# Fitting a minibinder to a bacterial sensory transduction regulator

The binder covers a mostly helical patch on a bacterial sensory transduction regulator from Selenomonadaceae. Nonpolar side chains run along the middle of this surface, polar and charged ones flank them, and a loop borders one end. The structures here are modeled, and every effect on binding is a prediction drawn from them rather than a measurement.

Target sequence, possibly one domain of the protein: MAEEKKGVETNTKALQFQEFLMENEIDVFSTESTDDARQTVIFRSRIEACGQILPMAIFIDTSIFTIIRTQIIAALPADRQPRIKAYLNELNLRFKIFKYYMRDDGTVFLEVCLPFVDETFDSKMVQLILSVIVQHLEDTYEEIMGHIWGGE

Starting binder, 83 residues: MSIIEEIIEALEGAEDLDEKMDDIIEFLQDLIDKGEVSDENLTELFSAAVDLVDEYRKRGEEPSDKFRKRFKEFLRLVIKLFQ

The predicted pose of the binder on its target:
């Protein structure tokens, strides 16, 4: 299956999160284990904000960083991208933990990065921050869409 | 008595999950108003709030409309702390 090699670590944080999900009967995630050097496990789901269904994934690997990534806007045409990037910068200035960014294809993501060493990994804090992201988007998504389309 | 011990004692005295959520919000708002927010007391309040949500799920119960509204209020207070 996976190539056996020295230095491959067990992903203890992902195991803890999987166990947490099972113990609390949280079944909204599909789980994908990758066979990369950091043994990344991807927990995929969707969130709903203001009537929109948004893809979301939690990336847990053997590094200290757990990442929650939500796709909030499908790829924007190139001529819209500069104005929207300027607005995303304003959002990033306003919030300490939210990272809004646009990929080269114009897709916009909201990302949160949580530092956990194995001894401090806390599935409840991952769950809380996910809830915070959902509520933040509920409160902010219409403003975001207004900037994208209301300037027309 | 430390602020953490006060939080624990108040939550142990509350009778139901809705009342515990009210207590968590009151503690958080009070800490914010007094400028006494610290990493330790935030972590305790955050963990307590998650525990209440998980308790509803473990019981197989749907949270009440009151609880849902109060939990959203709690999350909005947390978002303010991140601004």
């Amino acid at each position: 299956m996976a190539e056996e090699k020295k230095g491959v670590e067990t992903n203890t944080k992902a195991l803890q999160f999987q166990e947490f999900l099972m113990e609390n009967e949280i079944d909204v995630f599909s789980t994908e284990s990758t066979d990369d050097a950091r043994q990344t496990v991807i927990f995929r789901s969707r969130i709903e904000a203001c009537g929109q269904i948004l893809p979301m994934a939690i990336f847990i690997d053997t590094s200290i960083f757990t990442i929650i990534r939500t796709q909030i806007i499908a790829a924007l045409p190139a001529d819209r991208q500069p104005r929207i990037k300027a607005y995303l910068n304003e959002l990033n200035l306003r919030f300490k933990i939210f990272k809004y960014y646009m990929r080269d294809d114009g897709t916009v993501f909201l990302e949160v990065c949580l530092p956990f060493v194995d001894e401090t990994f806390d599935s409840k804090m991952v769950q809380l921050i996910l809830s915070v992201i959902v509520q933040h988007l509920e409160d902010t998504y219409e403003e975001i869409m207004g900037h994208i389309w209301g300037g027309e | 008595m430390s602020i953490i011990e006060e939080i624990i004692e108040a939550l142990e005295g509350a009778e139901d999950l809705d009342e515990k959520m009210d207590d968590i919000i009151e503690f958080l708002q009070d800490l914010i108003d007094k400028g006494e927010v610290s990493d330790e007391n935030l972590t305790e309040l955050f963990s307590a709030a998650v525990d209440l949500v998980d308790e509803y799920r473990k019981r197989g119960e749907e949270p009440s409309d009151k609880f849902r509204k109060r939990f959203k209020e709690f999350l909005r207070l947390v978002i303010k702390l991140f601004q």

The binder meets the target with its helices 3 and 4. Each round adds mutations to the running best, at first the starting binder, and is judged against it. Mutated residues are always the binder's.

## The nonpolar middle

Phe46Tyr, Ser47Asp and Leu75Met: keep or toss, binding-wise? Toss; predicted binding worsens. Beforehand, Phe46 rests against the target's Met125 and Leu128, Ser47 hydrogen-bonds to its Lys124, and Leu75 lies across its Ser131, Val132 and Gln135. The variant cannot be placed reliably, so its contacts are unknown. Tyrosine's hydroxyl may fit poorly among nonpolar neighbors, but any of the three mutations could be responsible.

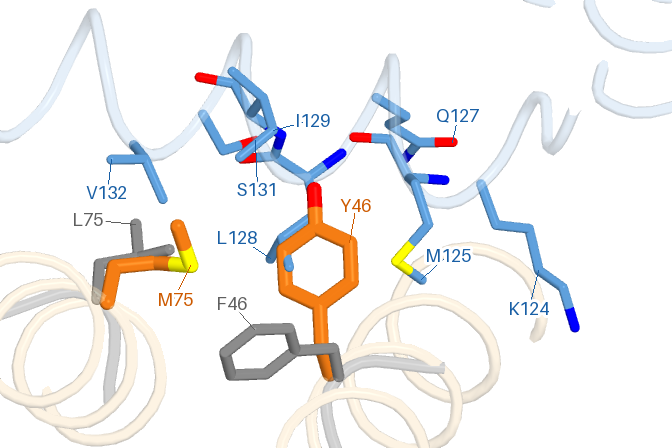
Leu75Met and Phe46Tyr laid onto the earlier pose, with old side chains gray, new ones orange, and target residues such as Met125, Leu128 and Val132 blue. Dashes in these pictures mark polar contacts in a single prediction; some don't hold up in repeat predictions, and the text doesn't count them.

What do Val50His, Leu81Gln and Phe82Tyr do to the binder's affinity for the target? They are predicted to lower it. Val50 sits against the target's Lys124, Gln127 and Leu128, while Leu81 only grazes its Lys96. Phe82 forms a backbone-to-backbone hydrogen bond with that lysine and settles its ring among the target's Ile97, Ile129 and Val132. No dependable pose emerges for the variant. All three mutations add polarity, which may be costly where it becomes buried.

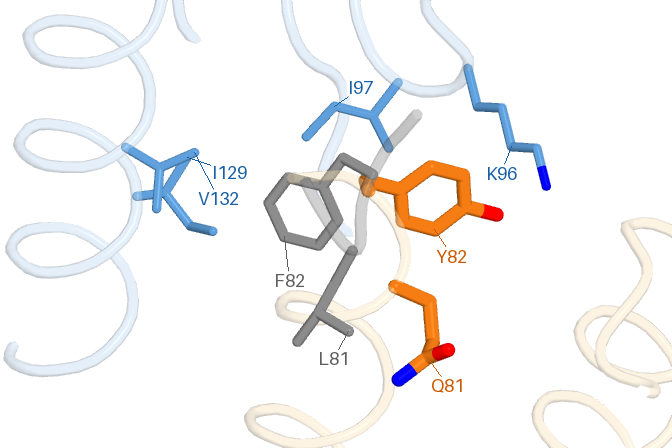
Phe82Tyr and Leu81Gln with the target's Lys96, Ile97, Ile129 and Val132.

Do Leu75Trp and Phe82Lys weaken or strengthen binding to the target? They weaken it greatly in the prediction, and the binder's position becomes uncertain. Tryptophan needs far more room than Leu75 occupies beside the target's Ser131 and Val132, and lysine brings a charge to the nonpolar site that holds Phe82. Either could plausibly disrupt the fit.

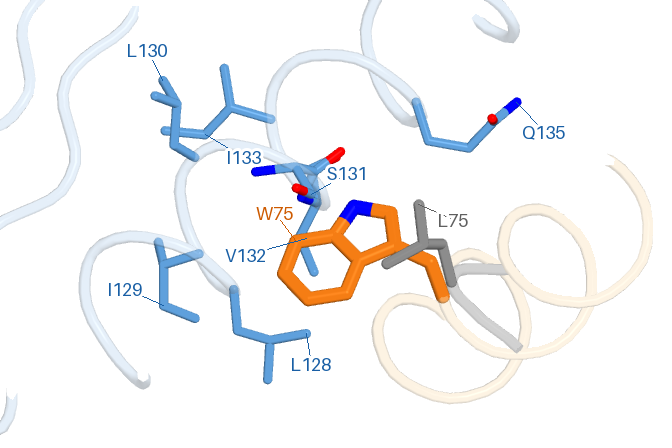
Leu75Trp laid onto the earlier pose, near the target's Ser131, Val132 and Gln135.

Leu75Phe and Ile79Phe: keep or toss? Toss; modeled binding is much worse. Leu75 and Ile79 lie a helical turn apart and both touch the target's Gln135, with Ile79 also reaching its His136. The rings preserve nonpolar character but may be too bulky together, although without a trustworthy pose that remains an inference.

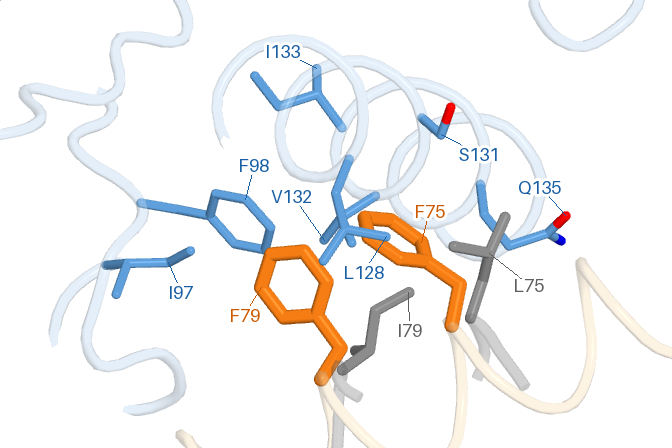
Ile79Phe and Leu75Phe laid onto the earlier pose, near the target's Ser131, Val132 and Gln135.

What do Lys58Tyr and Val78Trp do to affinity? They lower the computed affinity sharply, leaving no well-defined complex. Lys58 meets the target's Asn24 at the rim, while Val78 touches its Val132 in the middle. Putting tryptophan where a valine fits seems the likelier problem, but the two are not tested separately.

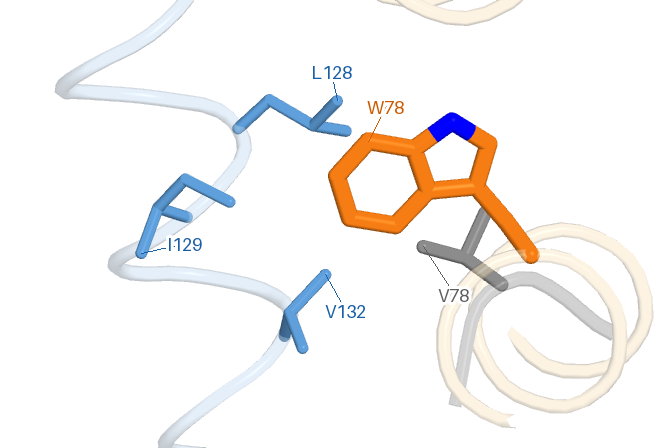
Val78Trp laid onto the earlier pose, beside the target's Leu128, Ile129 and Val132.

## Along the target's Gln127, Ser131 and Gln135

Do Phe46His and Leu52Thr weaken or strengthen binding? They strengthen predicted binding by a wide margin, and this variant becomes the running best. Where Phe46 touches the target's Met125 and Leu128, His46 lies against its Gln127, Leu128 and Ser131 and hydrogen-bonds to the serine. Position 52 makes no lasting target contact before or after.

The binder also shifts. Its Thr43 now meets the target's Lys124 and Met125, and its Glu44 forms a salt bridge with Lys124. Meanwhile Ser47 loses its hydrogen bond, and Val50 leaves the target's Lys124 and Leu128. Histidine's compact, polar ring plausibly suits this border between polar and nonpolar surface, though Thr52 may contribute indirectly.

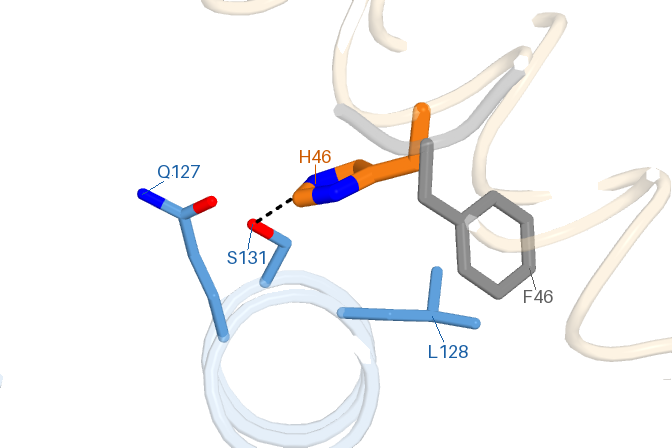
Phe46His with the target's Gln127, Leu128 and Ser131, the old binder laid onto the new pose.

Ser47Asn, Leu75Glu and Phe82Leu: keep or toss, binding-wise? Toss; expected binding falls steeply, and the model finds no convincing placement. In the running best, Ser47 only brushes the target's Lys124, Leu75 covers its Ser131 and Gln135, and Phe82 still occupies the nonpolar site by its Ile97. Partly burying a charge at position 75 is a reasonable suspect, though it is not isolated.

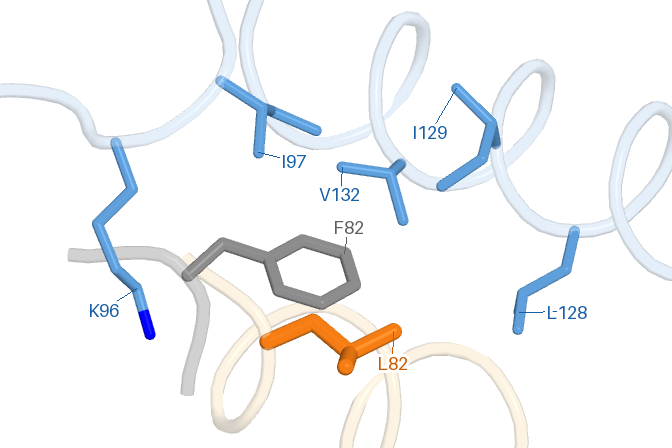
Phe82Leu with the target's Lys96, Ile97, Ile129 and Val132.

What do Val50Phe and Lys72Gln do to the binder's affinity? They lower it substantially, by prediction. Val50 touches the target's Gln127, whereas the larger Phe50 finds no consistent partner. Gln72 stays against the target's Gln135, as Lys72 does, but carries no charge. A poorly accommodated ring or the missing charge could account for the drop.

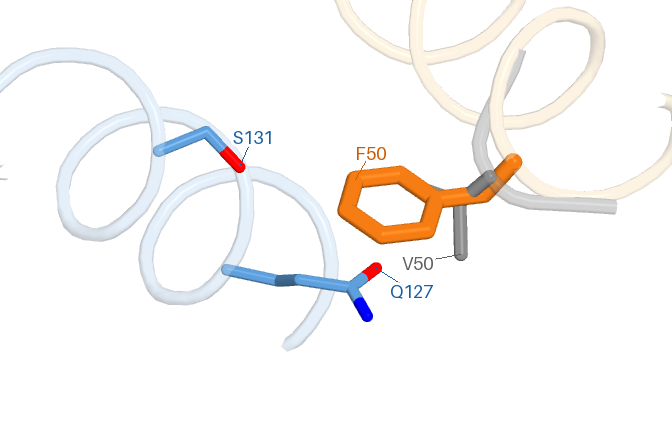
Val50Phe near the target's Gln127 and Ser131.

Do Val50Tyr, Lys72Gln and Gln83Tyr weaken or strengthen binding? They weaken modeled binding severely. The new residues keep their predecessors' partners, the target's Gln127, Gln135 and Phe95 respectively. Elsewhere, Arg76 gains contact with the target's Gln135, and Ile79 takes over from Val78 against its Val132. Phe82 loses its backbone hydrogen bond to the target's Lys96. That rearrangement may matter, as may Lys72Gln, which this round shares with the previous one.

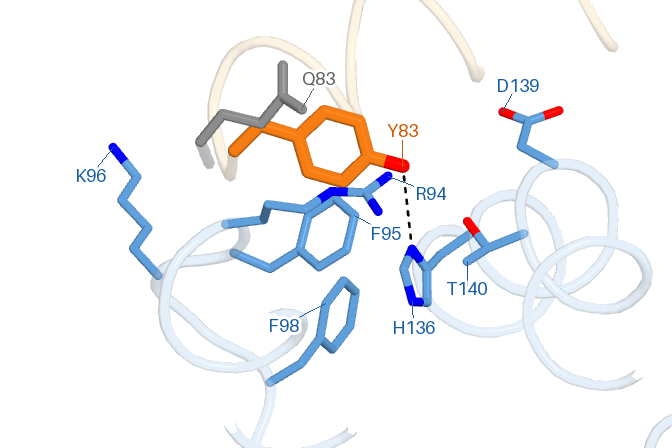
Gln83Tyr near the target's Arg94, Phe95, Lys96 and His136.

Arg76Ser and Val78Thr: keep or toss? Toss; binding is predicted to be far worse, with no reliable pose. Serine cannot reproduce the salt bridge from Arg76 to the target's Asp139. Threonine has roughly the shape of Val78 but brings a hydroxyl toward the target's nonpolar Val132. Each mutation plausibly spoils a chemical match.

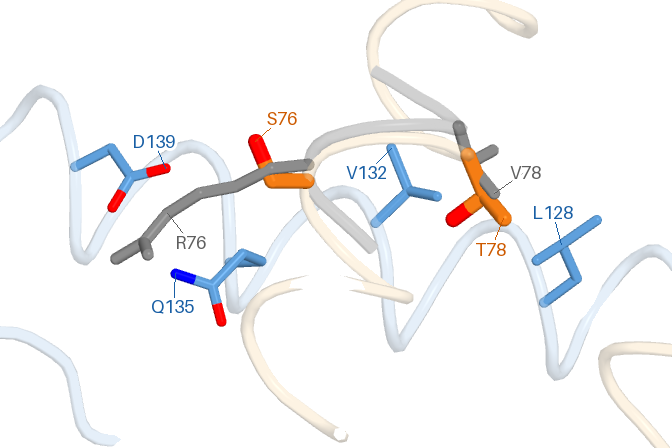
Val78Thr and Arg76Ser laid onto the earlier pose, with the target's Val132, Gln135 and Asp139.

## Helix 3, facing the target's Asn24 and Met125

What do Val53Ile and Asp54Lys do to affinity? They raise the predicted affinity, and both enter the running best. Since the shift in pose, Asp54 has no persistent target contact, while Lys54 hydrogen-bonds to the target's Asn24. Lysine's length and terminal amino group probably let it span the gap. Ile53, like Val53, stays off the target, though it could help through the binder's own packing.

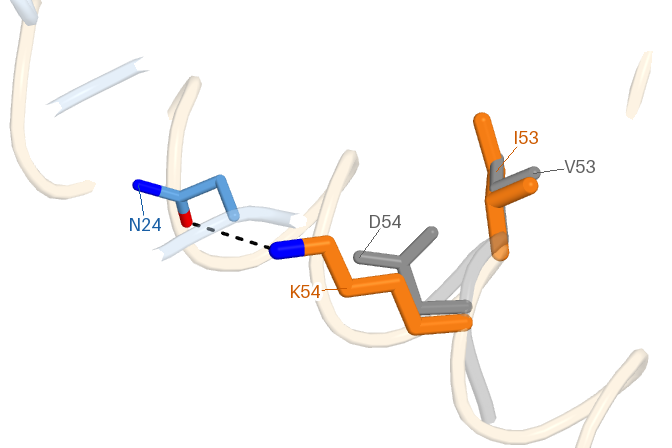
Asp54Lys and Val53Ile with the target's Asn24.

Do Glu44Arg, Val50Ile and Lys72Ile weaken or strengthen binding? They weaken it heavily in the model, which cannot settle on a pose. Arginine puts a positive charge where Glu44 pairs with the target's Lys124, inviting repulsion. Val50 only skims the target's Gln127 by now, and isoleucine is a modest change there. Ile72 takes both charge and reach from the position facing the target's Gln135. Their separate effects are unresolved.

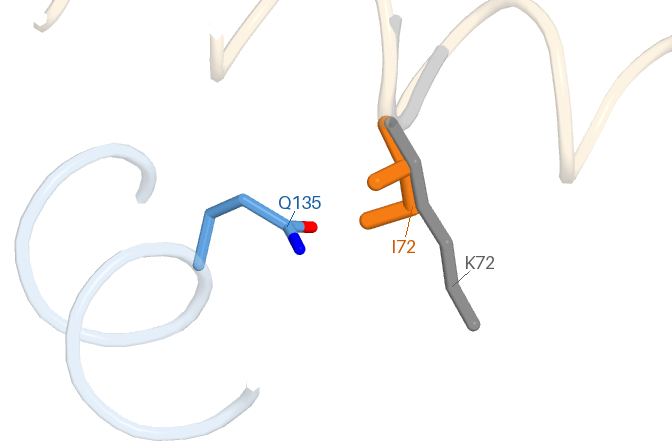
Lys72Ile laid onto the earlier pose, beside the target's Gln135.

Glu44Pro and Lys54Phe: keep or toss, binding-wise? Toss; computed binding is much poorer. The pose shifts, Pro44 loses the salt bridge to the target's Lys124, and Phe54 makes only glancing contact with its Asn24 in place of a hydrogen bond. Proline also lacks the backbone hydrogen that helices rely on, so it may distort helix 3.

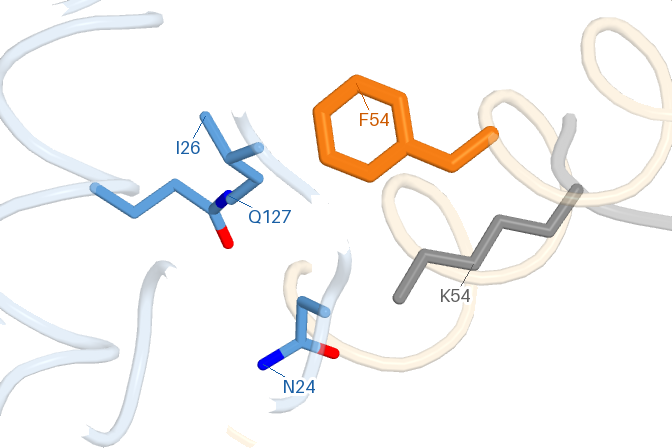
Lys54Phe near the target's Asn24, Ile26 and Gln127.

What do Asp39Met, Val50Met and Tyr56Leu do to affinity? They are expected to raise it, and all three join the running best. Met39 lies against the target's Met125, which Asp39 hardly reaches, and Met50 makes fuller contact with its Gln127 than Val50 does. Position 56 remains clear of the target. Flexible, nonpolar methionines plausibly fill these gaps, although neither is tested alone. The Glu44 salt bridge disappears despite the gain, suggesting that it is dispensable here.

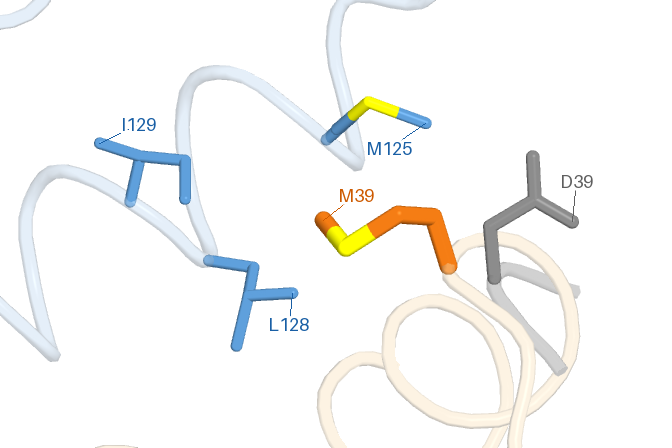
Asp39Met with the target's Met125, Leu128 and Ile129.

Do Ile3Leu and Thr43Val weaken or strengthen binding? Neither; predicted binding is about steady, and the running best stands. Position 3, in helix 1, has no stable target contact with either residue. Val43 touches the target's Lys124 and Met125 just as Thr43 does, suggesting that shape matters more there than the hydroxyl.

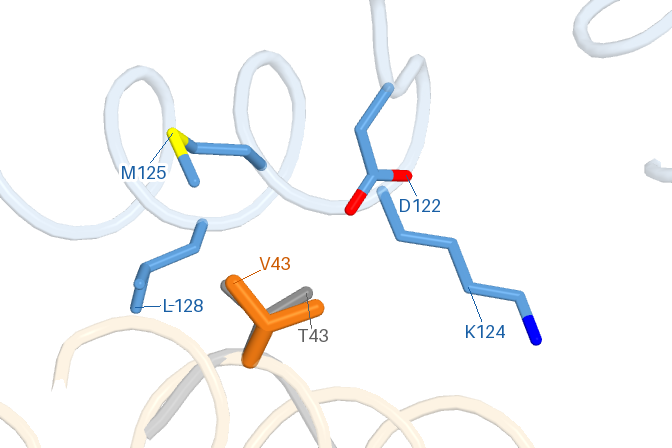
Thr43Val with the target's Asp122, Lys124, Met125 and Leu128.

## Helix 4 and the binder's loops

Phe71Tyr, Lys72Asn and Leu75Phe: keep or toss? Toss; modeled binding deteriorates badly. Tyr71 loses the faint contact of Phe71 with the target's Ser131. Asn72 still meets the target's Gln135, and Phe75 its Ser131 and Gln135. The Glu44 salt bridge even returns, while Arg76 gains the target's Gln135 and Ile79 its Val132. These contacts do not explain the decline, though earlier mutations at 72 and 75 also accompany losses.

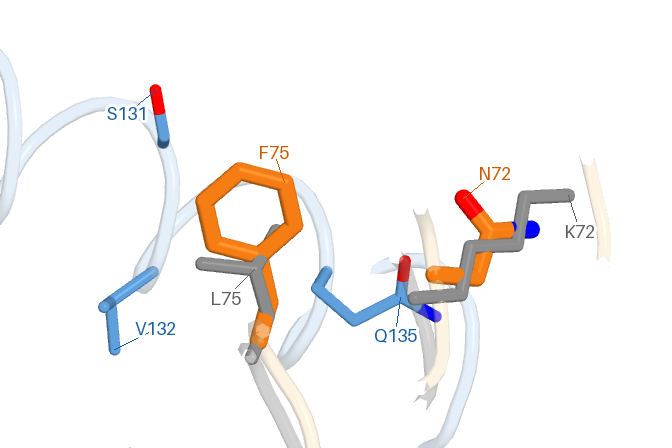
Leu75Phe and Lys72Asn with the target's Ser131, Val132 and Gln135.

What do Ser38Thr and Arg70Lys do to affinity? Nothing meaningful; the computed affinity holds, so neither is adopted. Position 38 lies in a loop and position 70 in helix 4, and neither engages the target before or after. Both swaps largely preserve the side chain's chemistry, which fits the neutral result.

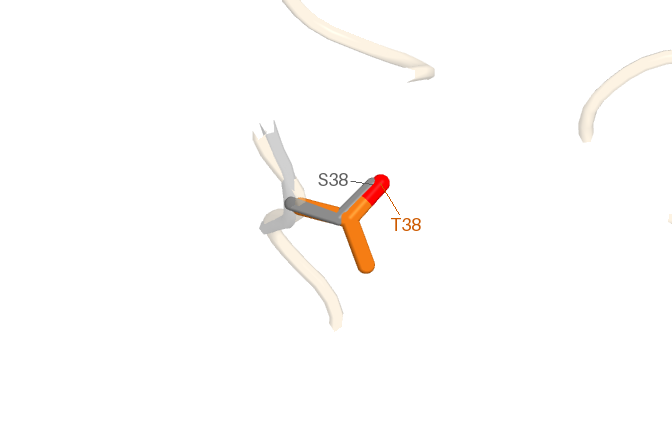
Ser38Thr, with no target residue near enough to be drawn.

Do Thr43Val and Phe82Leu weaken or strengthen binding? Neither, by prediction, and the running best is unchanged. Val43 again keeps the threonine's contacts. Leu82 retains the target's Ile97 but loses its Ile129 and Val132, along with the backbone bond to its Lys96. Lys54 also lets go of the target's Asn24. The contacts do not show why this costs so little, but the result suggests that Phe82Leu was not the main trouble when it accompanied Ser47Asn and Leu75Glu.

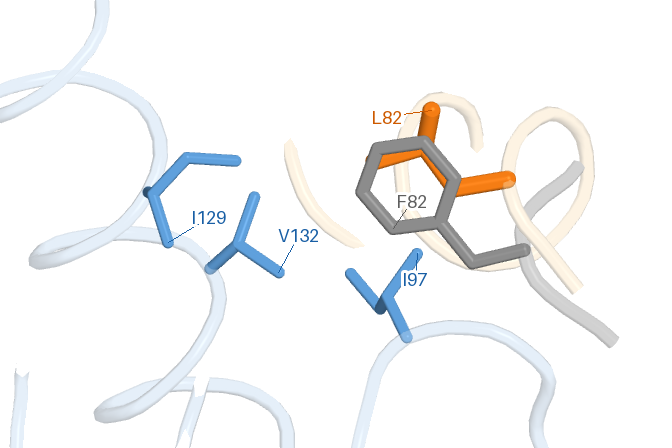
Phe82Leu with the target's Ile97, Ile129 and Val132.

Phe82Met and Gln83Ser: keep or toss, binding-wise? Either; predicted binding is essentially unaffected, and the running best stays. Met82 preserves the backbone bond to the target's Lys96 and the contact with its Ile97, but gives up its Ile129 and Val132. Gln83 leans on the target's Phe95 and has its own backbone hydrogen bond to Lys96, whereas Ser83 only brushes that loop. A nonpolar residue against the target's Ile97 may be enough at this end.

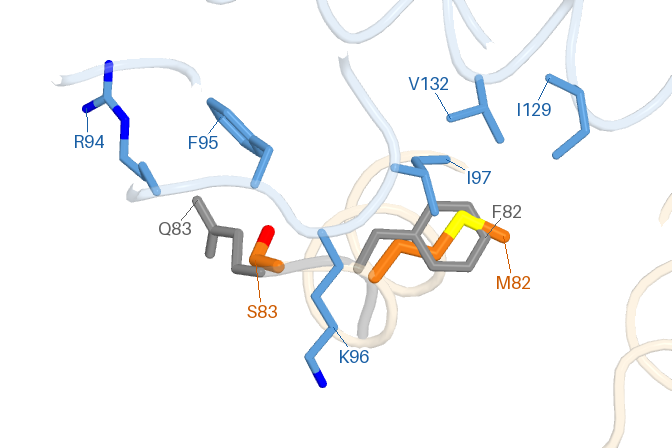
Phe82Met and Gln83Ser with the target's Arg94, Phe95, Lys96, Ile97, Ile129 and Val132.

## What the target wants from a binder

The best design overall carries Asp39Met, Phe46His, Val50Met, Leu52Thr, Val53Ile, Asp54Lys and Tyr56Leu. Its interface is modeled with confidence, and it is predicted to bind far better than the starting binder.

Final sequence: MSIIEEIIEALEGAEDLDEKMDDIIEFLQDLIDKGEVSMENLTELHSAAMDTIKELRKRGEEPSDKFRKRFKEFLRLVIKLFQ

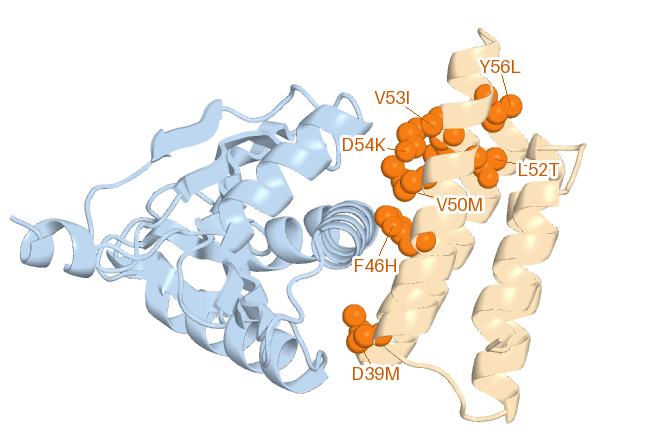
The whole final complex, with the target pale blue, the binder pale orange, and side chains that differ from the start shown as orange spheres.

On the binder's helix 3, the predictions favor histidine at 46, hydrogen-bonded to the target's Ser131 and touching its Leu128. They also favor methionines at 39 and 50 against the target's Met125 and Gln127, a small branched residue at 43, and lysine at 54 reaching toward its Asn24. Each adopted mutation arrives with others, so individual credit is inferred.

On helix 4, they favor the original aliphatic Leu75, Val78 and Ile79 over the target's stretch from Ser131 to His136. Lys72 is best left against the target's Gln135, and Arg76 paired with its Asp139. Position 82 appears to need a nonpolar side chain against the target's Ile97, with phenylalanine, leucine and methionine all tolerated.

The predictions disfavor variants with aromatic rings at 50, 75, 78 or 79, added polarity or charge at 75, 78 or 82, proline or arginine at 44, or a replacement for Lys72 or Arg76. Those warnings also come from combined mutations, but together they point to modest nonpolar side chains in the middle of the interface and well-matched polar ones at its edges.